Design review of a nanobody against an Actinomycetes MIP18 family-like protein

The starting design was a 115-residue nanobody that sat on its target, a MIP18 family-like domain-containing protein from Actinomycetes, mainly through CDR2 and CDR3.

Target sequence: MTTPTTPSPTTVADVEEAMRDVIDPELGINVVDLGLVYGIMLEQNTAVIDMTLTSAACPLTDVIEDQSAQALDGLVDGFRINWVWMPPWGPEKITSDGREQMRALGFNI

Starting design: QLQLVESGGGLVQAGGSMRLSCAASRNIGNSLAGWHRQAPGKQRELVAKIYRDIFMYADSVKGRFTISRDNTKNTVYLQMNSLKVEDTAVYYCAAWDIDTVREYWGQGTQVTVSS

Predicted starting complex, target first:
Amino acid sequence: MTTPTTPSPTTVADVEEAMRDVIDPELGINVVDLGLVYGIMLEQNTAVIDMTLTSAACPLTDVIEDQSAQALDGLVDGFRINWVWMPPWGPEKITSDGREQMRALGFNI
Amino acid sequence: QLQLVESGGGLVQAGGSMRLSCAASRNIGNSLAGWHRQAPGKQRELVAKIYRDIFMYADSVKGRFTISRDNTKNTVYLQMNSLKVEDTAVYYCAAWDIDTVREYWGQGTQVTVSS
Repeated sequence: MTTPTTPSPTTVADVEEAMRDVIDPELGINVVDLGLVYGIMLEQNTAVIDMTLTSAACPLTDVIEDQSAQALDGLVDGFRINWVWMPPWGPEKITSDGREQMRALGFNI
Repeated sequence: QLQLVESGGGLVQAGGSMRLSCAASRNIGNSLAGWHRQAPGKQRELVAKIYRDIFMYADSVKGRFTISRDNTKNTVYLQMNSLKVEDTAVYYCAAWDIDTVREYWGQGTQVTVSS
């Protein structure tokens, strides 16, 4: 009989990794690799995520919040996205992995 | 709903130039937009994309075609230089509408390059 795995406390890194399952529907690339996650905090196992988008449209924020709820289900007791627009997002915030994915889509970045 | 209307197509001699326009029914800002083409009997292919200040071009048109946009006119352009007979196709504009979180397409404009 294997022993049950005891869950470790959730970390900021665990939340960041889960957010890699949240996909920007315009580009099809995860929000972490697009540089859209500005910060992550844990407050009593509630994730507080500072995020931006390339455009501040309500339907897009709803899509991202729905995906985040699915990605974080069972990992945290709750989450909240704090939408921030400063500093403005630019392509320089894209990670090296995000740039590779953009190149696979044909972009010269 | 976002509506896209292509214009500027027609008949042109090989080696010539032509500019296509894609007028959007409202401001699409820096959202993803692009041009595709479909020759008779072939699958539609991507020609160029623009996202903010980042560009993509198919290898077959690189150096000859330029995508751009003018947000004051809600218009995306495709400047086509050094046209070849194989550029003959129906050209379609596509643009992402952030308000509906979906991509929309125009009805297309015919480009015919004669030798």

Residues are numbered sequentially along each chain, not by an antibody scheme. In CDR2, binder Tyr51 lay against target Glu26, Leu27, Thr54, Trp89 and Phe107, while binder residues 54 to 56 followed the target's C-terminal loop. In CDR3, binder Trp96 covered target Pro25 and Glu26, and binder Val101 reached a helical patch. Leu32 of CDR1 met target Glu26 and Phe107.

All structures and changes in binding described here were computed, not measured. Each mutant was built on and compared with the baseline, the best design up to that point.

1. Changing leucine 32 to tyrosine and valine 101 to isoleucine greatly decreased predicted affinity relative to the starting design. Binder Leu32 had made a backbone hydrogen bond to target Glu26, and binder Val101 had nestled among target Pro25, Pro59, Leu60 and Val63. Both replacements were larger, so crowding was plausible, but the mutant could not be placed reliably on the target.

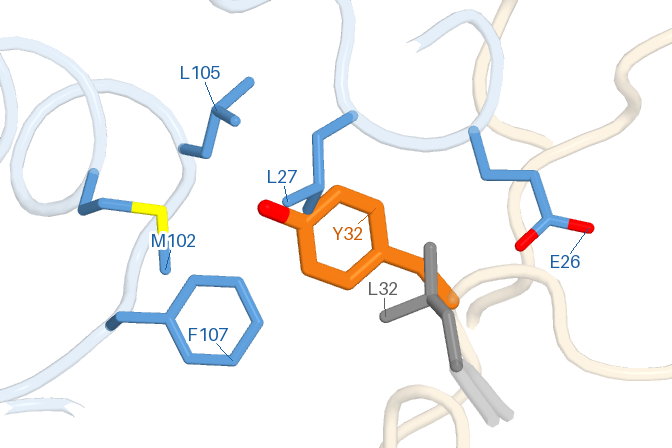
Leucine 32 to tyrosine, with the old side chain gray, the new one orange and target residues, including Glu26 and Phe107, blue. Only one of the repeated predictions is pictured each time, with dashes for its possible hydrogen bonds; the text follows the consensus of the predictions, so the two can differ.

2. With tyrosine 51 changed to methionine and valine 101 to leucine, the target was predicted to find the binder a much looser partner. Methionine removed both the ring that had rested against target Trp89 and Phe107 and the hydroxyl available to target Thr54. No dependable model of the complex emerged, leaving the share of each change unknown.

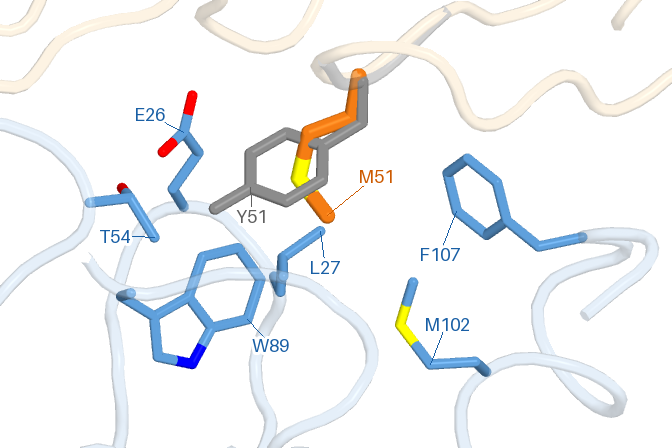
Tyrosine 51 to methionine, overlaid on the baseline pose near target Thr54, Trp89 and Phe107.

3. When tyrosine 51 was changed to phenylalanine and tyrosine 57 to glutamate, modelled binding strengthened greatly. Binder Phe51 stayed against target Glu26, Leu27, Thr54 and Trp89, but lost the Thr54 hydrogen bond and the Phe107 contact. Binder Arg52 gained contact with target Pro91. This largely nonpolar site may have preferred a ring with no hydroxyl to bury, although binder position 57, without a lasting contact in either form, could have contributed indirectly. Both changes were carried forward.

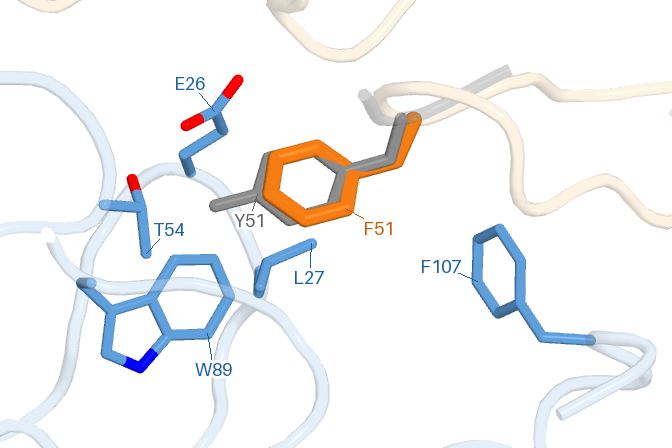
Tyrosine 51 to phenylalanine among target Glu26, Leu27, Thr54, Trp89 and Phe107.

4. Changing leucine 32 to glycine and arginine 52 to lysine sharply weakened predicted binding. Binder Arg52 had hydrogen-bonded to the backbone of target Thr54 and leaned on target Trp89 and Pro91. Lysine lacked arginine's flat guanidinium group, and glycine left no side chain to meet target Glu26. Either loss may have mattered, but the mutant's position was too uncertain to tell.

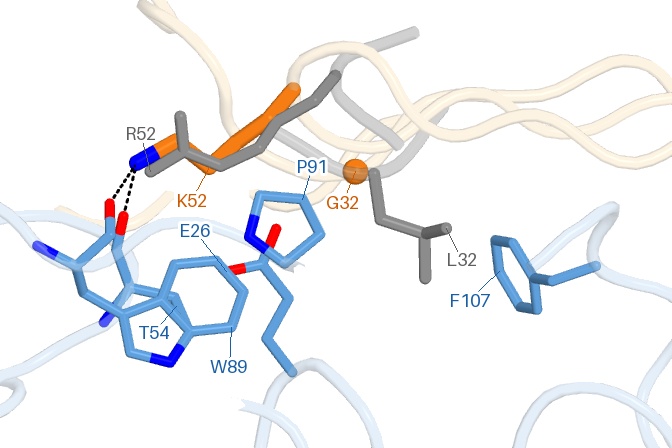
Arginine 52 to lysine and leucine 32 to glycine, with target Glu26, Thr54 and Trp89.

5. The mutant with phenylalanine 55 changed to threonine and isoleucine 98 to serine was expected to bind more tightly than the baseline. Binder position 55 kept its hydrogen bond with target Asn108, which ran between backbones and needed no ring. Binder Ser98 traded isoleucine's packing against target Ser55 and Ala57 for a hydrogen bond to Ser55, suggesting that a small polar group suited this loop. Both changes entered the baseline.

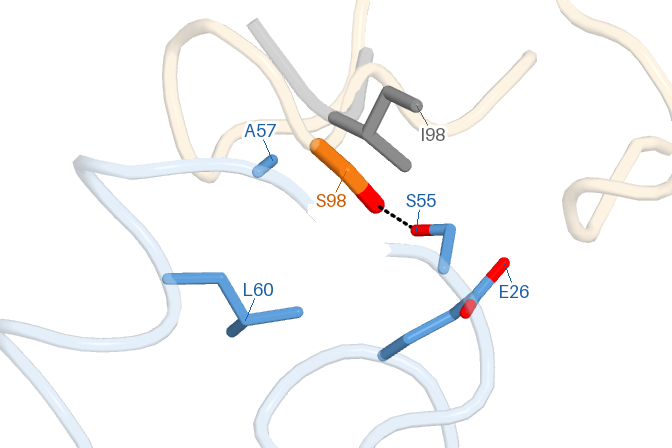
Isoleucine 98 to serine beside target Ser55 and Ala57.

6. With lysine 49 changed to tyrosine and phenylalanine 51 to glutamate, computed affinity fell far below the baseline. Binder Lys49 had lain against target Phe107. Glutamate would have put a negative charge beside target Glu26 and nonpolar Leu27, a likely penalty, though there was no trustworthy structure to confirm it.

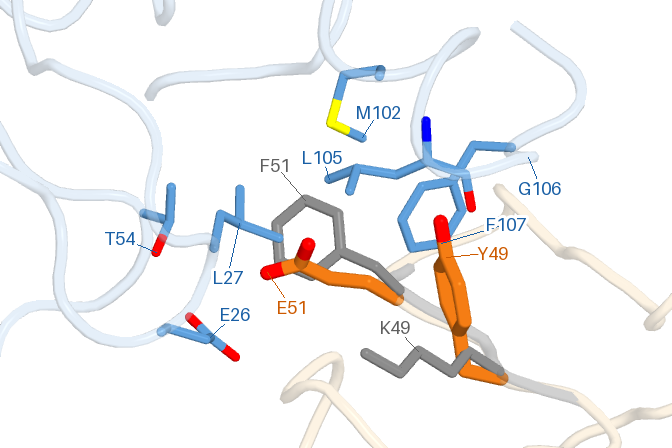
Phenylalanine 51 to glutamate and lysine 49 to tyrosine, overlaid on the baseline pose near target Glu26, Leu27 and Phe107.

7. Changing serine 98 to tyrosine and valine 101 to methionine made the binder a far looser predicted partner. Binder Tyr98 replaced the hydrogen bond to target Ser55 with bonds to target Glu26 and Thr54, and packed broadly around them. Binder Met101 lost valine's contact with target Val63. The added contacts did not explain the outcome, and a poorer fit at either position may have outweighed them.

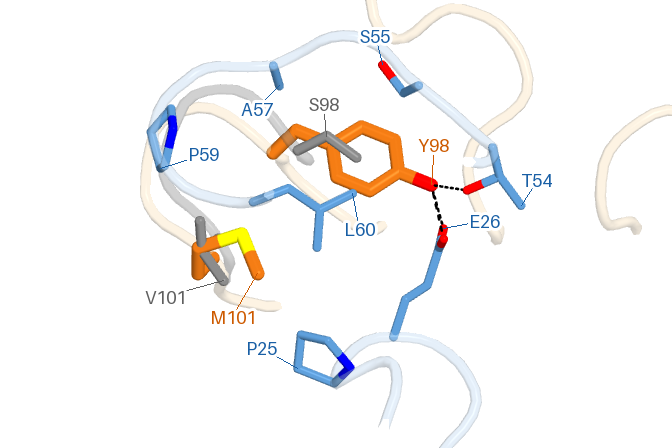
Serine 98 to tyrosine and valine 101 to methionine, with target Glu26, Ser55 and Leu60.

8. When serine 98 was changed to methionine and aspartate 99 to leucine, modelled binding weakened. Binder Met98 rested on target Ala57 and Leu60 but gave up the hydrogen bond to target Ser55, a possible source of the loss. Binder position 99 only grazed the target before and after, so leucine apparently found little to bury against.

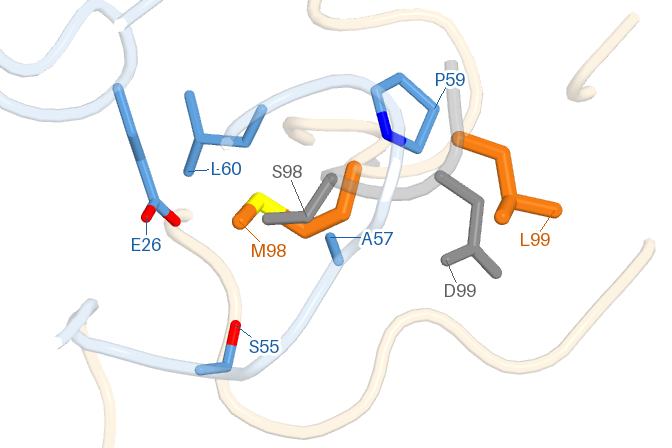
Serine 98 to methionine and aspartate 99 to leucine, with target Ala57, Pro59 and Leu60.

9. Changing leucine 32 to phenylalanine and phenylalanine 51 back to tyrosine greatly weakened predicted binding. Binder Phe32 kept leucine's contacts, while binder Tyr51 touched target Phe107 instead of Trp89 and did not regain its hydrogen bond. Binder Arg52 lost target Pro91, and binder Ser98 exchanged its bond to target Ser55 for contact with target Leu60. This fitted a preference for phenylalanine at 51, though the added bulk at 32 could also have shifted the interface.

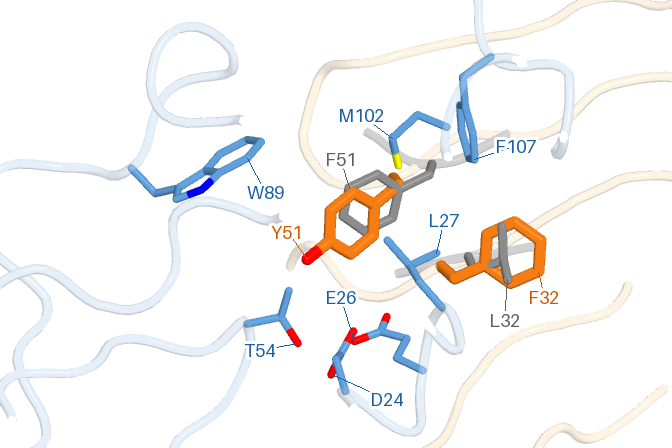
Phenylalanine 51 to tyrosine and leucine 32 to phenylalanine, with target Glu26, Trp89 and Phe107.

10. The mutant with lysine 49 changed to valine and valine 101 to tyrosine was expected to bind much more weakly, and it found no convincing placement. Valine may have been too short to reach target Phe107, or tyrosine too large for the patch around target Pro59, Leu60 and Val63.

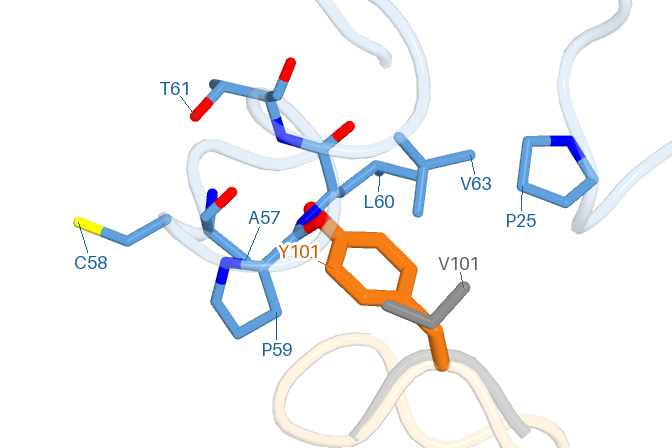
Valine 101 to tyrosine, overlaid on the baseline pose near target Pro59, Leu60 and Val63.

11. With isoleucine 54 changed to methionine and methionine 56 to tyrosine, predicted affinity roughly matched the baseline. Binder Met54 retained target Pro91, Phe107 and Ile109 and added target Met102. Binder Tyr56 lay on target Gly106 and Phe107, as methionine had. Both positions seemed to tolerate other large, mostly nonpolar side chains, but neither change was kept.

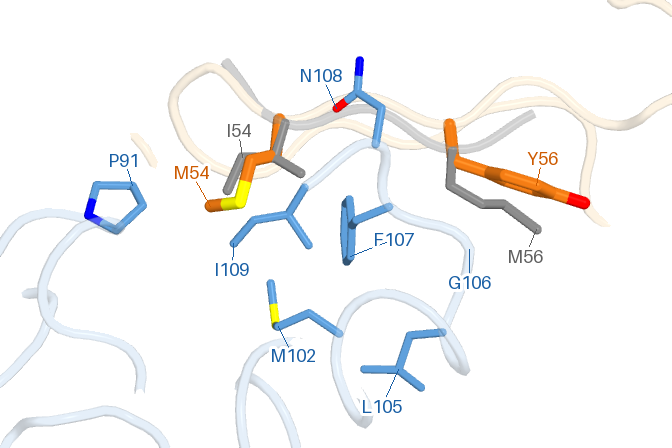
Isoleucine 54 to methionine and methionine 56 to tyrosine, with target Pro91, Met102 and Phe107.

12. With tryptophan 96 changed to histidine and serine 98 to tyrosine, the target was predicted to find the binder a much looser partner. The smaller binder His96 kept target Glu26 but lost Pro25, while binder Tyr98 hydrogen-bonded to target Ser55 and touched target Cys58. Binder Asp99 gained target Pro59, yet binder Phe51, Arg52 and Val101 lost target Trp89, Pro91 and Pro59, respectively. Such scattered losses suggested that the whole binder had shifted.

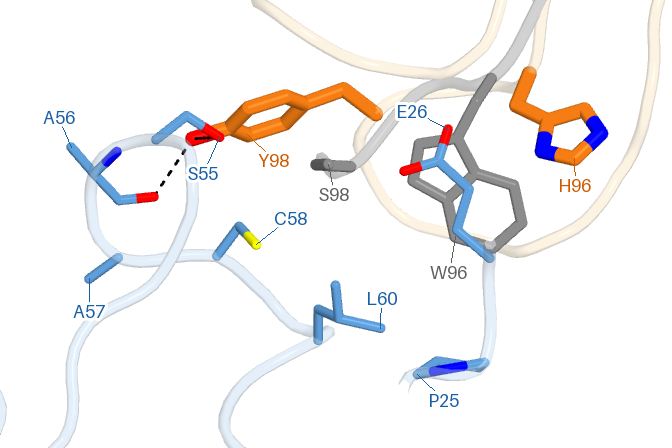
Serine 98 to tyrosine and tryptophan 96 to histidine, with target Pro25, Glu26 and Ser55.

13. When phenylalanine 51 was changed to valine and serine 98 to tryptophan, computed binding weakened severely, and the arrangement of the complex was left uncertain. Valine probably could not fill the ring's place between target Leu27 and Trp89, and tryptophan may have crowded the loop at target Ser55.

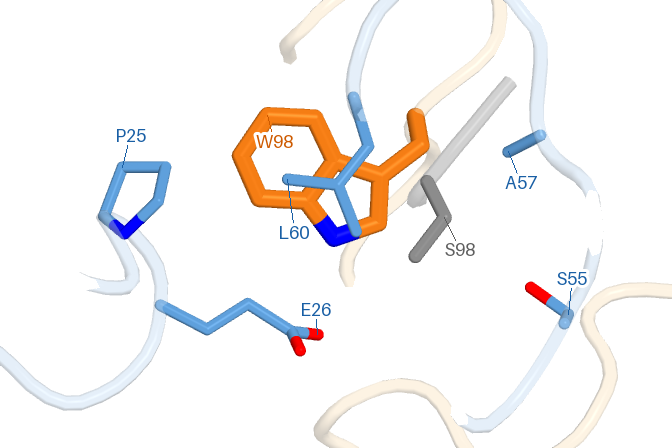
Serine 98 to tryptophan, with target Glu26, Ser55 and Ala57.

14. Changing methionine 56 to glutamine and serine 98 to threonine greatly weakened predicted binding. Binder Gln56 stayed on target Gly106 and Phe107 and added a hydrogen bond to the backbone of target Leu105. Binder Thr98, despite its hydroxyl, lost the bond to target Ser55 and merely brushed the surface. That loss or the cost of burying an amide may have contributed, but the contacts did not fully explain so large a drop.

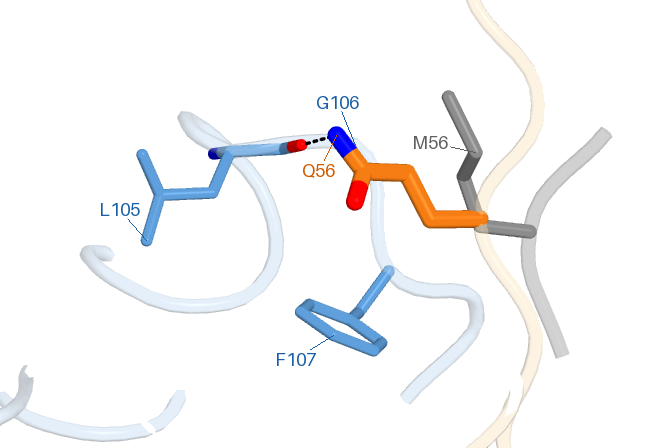
Methionine 56 to glutamine beside target Leu105, Gly106 and Phe107.

15. The mutant with tryptophan 96 changed to tyrosine and valine 101 to tryptophan was expected to bind far more weakly than the baseline. Both original binder residues had touched target Pro25. Shrinking one while enlarging the other may have spoiled their shared fit, although no reliable structure was obtained.

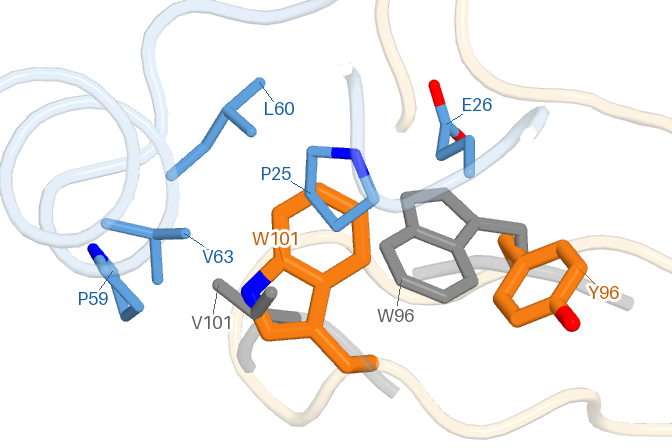
Valine 101 to tryptophan and tryptophan 96 to tyrosine, with target Pro25, Glu26 and Leu60.

16. Changing arginine 52 to tryptophan and isoleucine 54 to phenylalanine increased predicted affinity relative to the baseline. Binder Trp52 kept target Trp89 and Pro91 but gave up arginine's hydrogen bond, which in this baseline went to the Trp89 backbone. Binder Phe54 retained target Pro91, Phe107 and Ile109, and binder Thr55 gained hydrogen bonds to target Asn108. The new rings plausibly suited this surface of aromatic residues and proline, and both changes were kept.

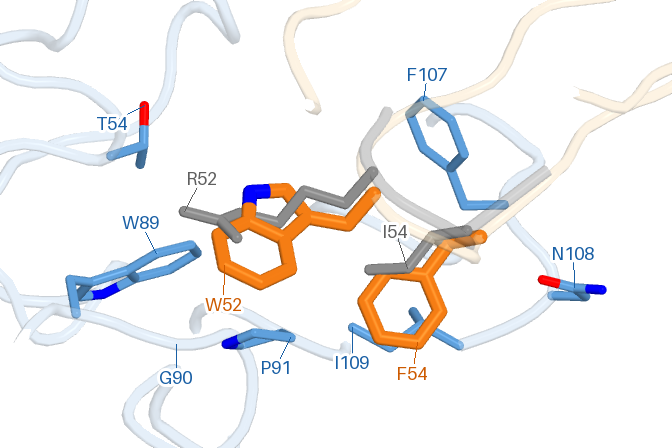
Isoleucine 54 to phenylalanine and arginine 52 to tryptophan, with target Trp89, Pro91 and Phe107.

The best design combined the changes from mutants 3, 5 and 16, giving binder Phe51, Trp52, Phe54, Thr55, Glu57 and Ser98. It was predicted to bind far better than the starting design, and its interface was modelled with confidence.

Final design: QLQLVESGGGLVQAGGSMRLSCAASRNIGNSLAGWHRQAPGKQRELVAKIFWDFTMEADSVKGRFTISRDNTKNTVYLQMNSLKVEDTAVYYCAAWDSDTVREYWGQGTQVTVSS

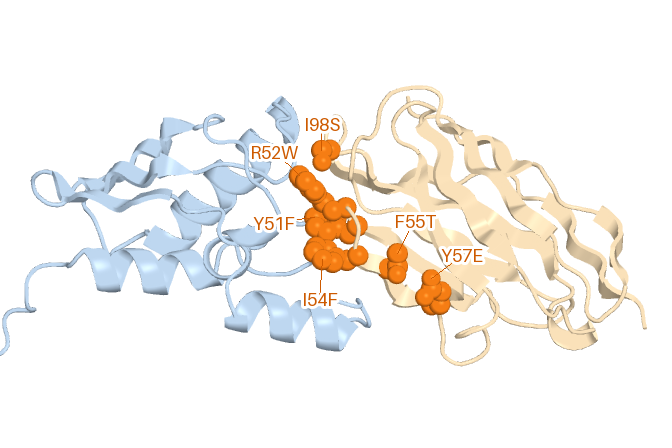
The final complex, with the target pale blue, the binder pale orange and side chains that differ from the start as orange spheres.

Because changes came in pairs, preferences at single positions remained inferences. In CDR2, the predictions favored an aromatic cluster: phenylalanine at 51 against target Leu27, Trp89, Met102 and Phe107, tryptophan at 52 on target Trp89 and Pro91, and phenylalanine at 54 against target Pro91, Phe107 and Ile109. Beside it, binder Thr55 hydrogen-bonded with target Asn108, and binder position 56 accepted methionine or tyrosine. Binder Lys49 lay on target Phe107 and bonded to the backbone of target Leu105.

Elsewhere, the predictions favored keeping binder Leu32 and Trp96 around target Glu26, a small serine at 98 to bond with target Ser55, and a compact valine at 101 against the target helix. They disfavored mutants with a non-aromatic residue at 51, a smaller ring at 96, or anything larger than serine at 98 or valine at 101, even when the extra size brought new contacts.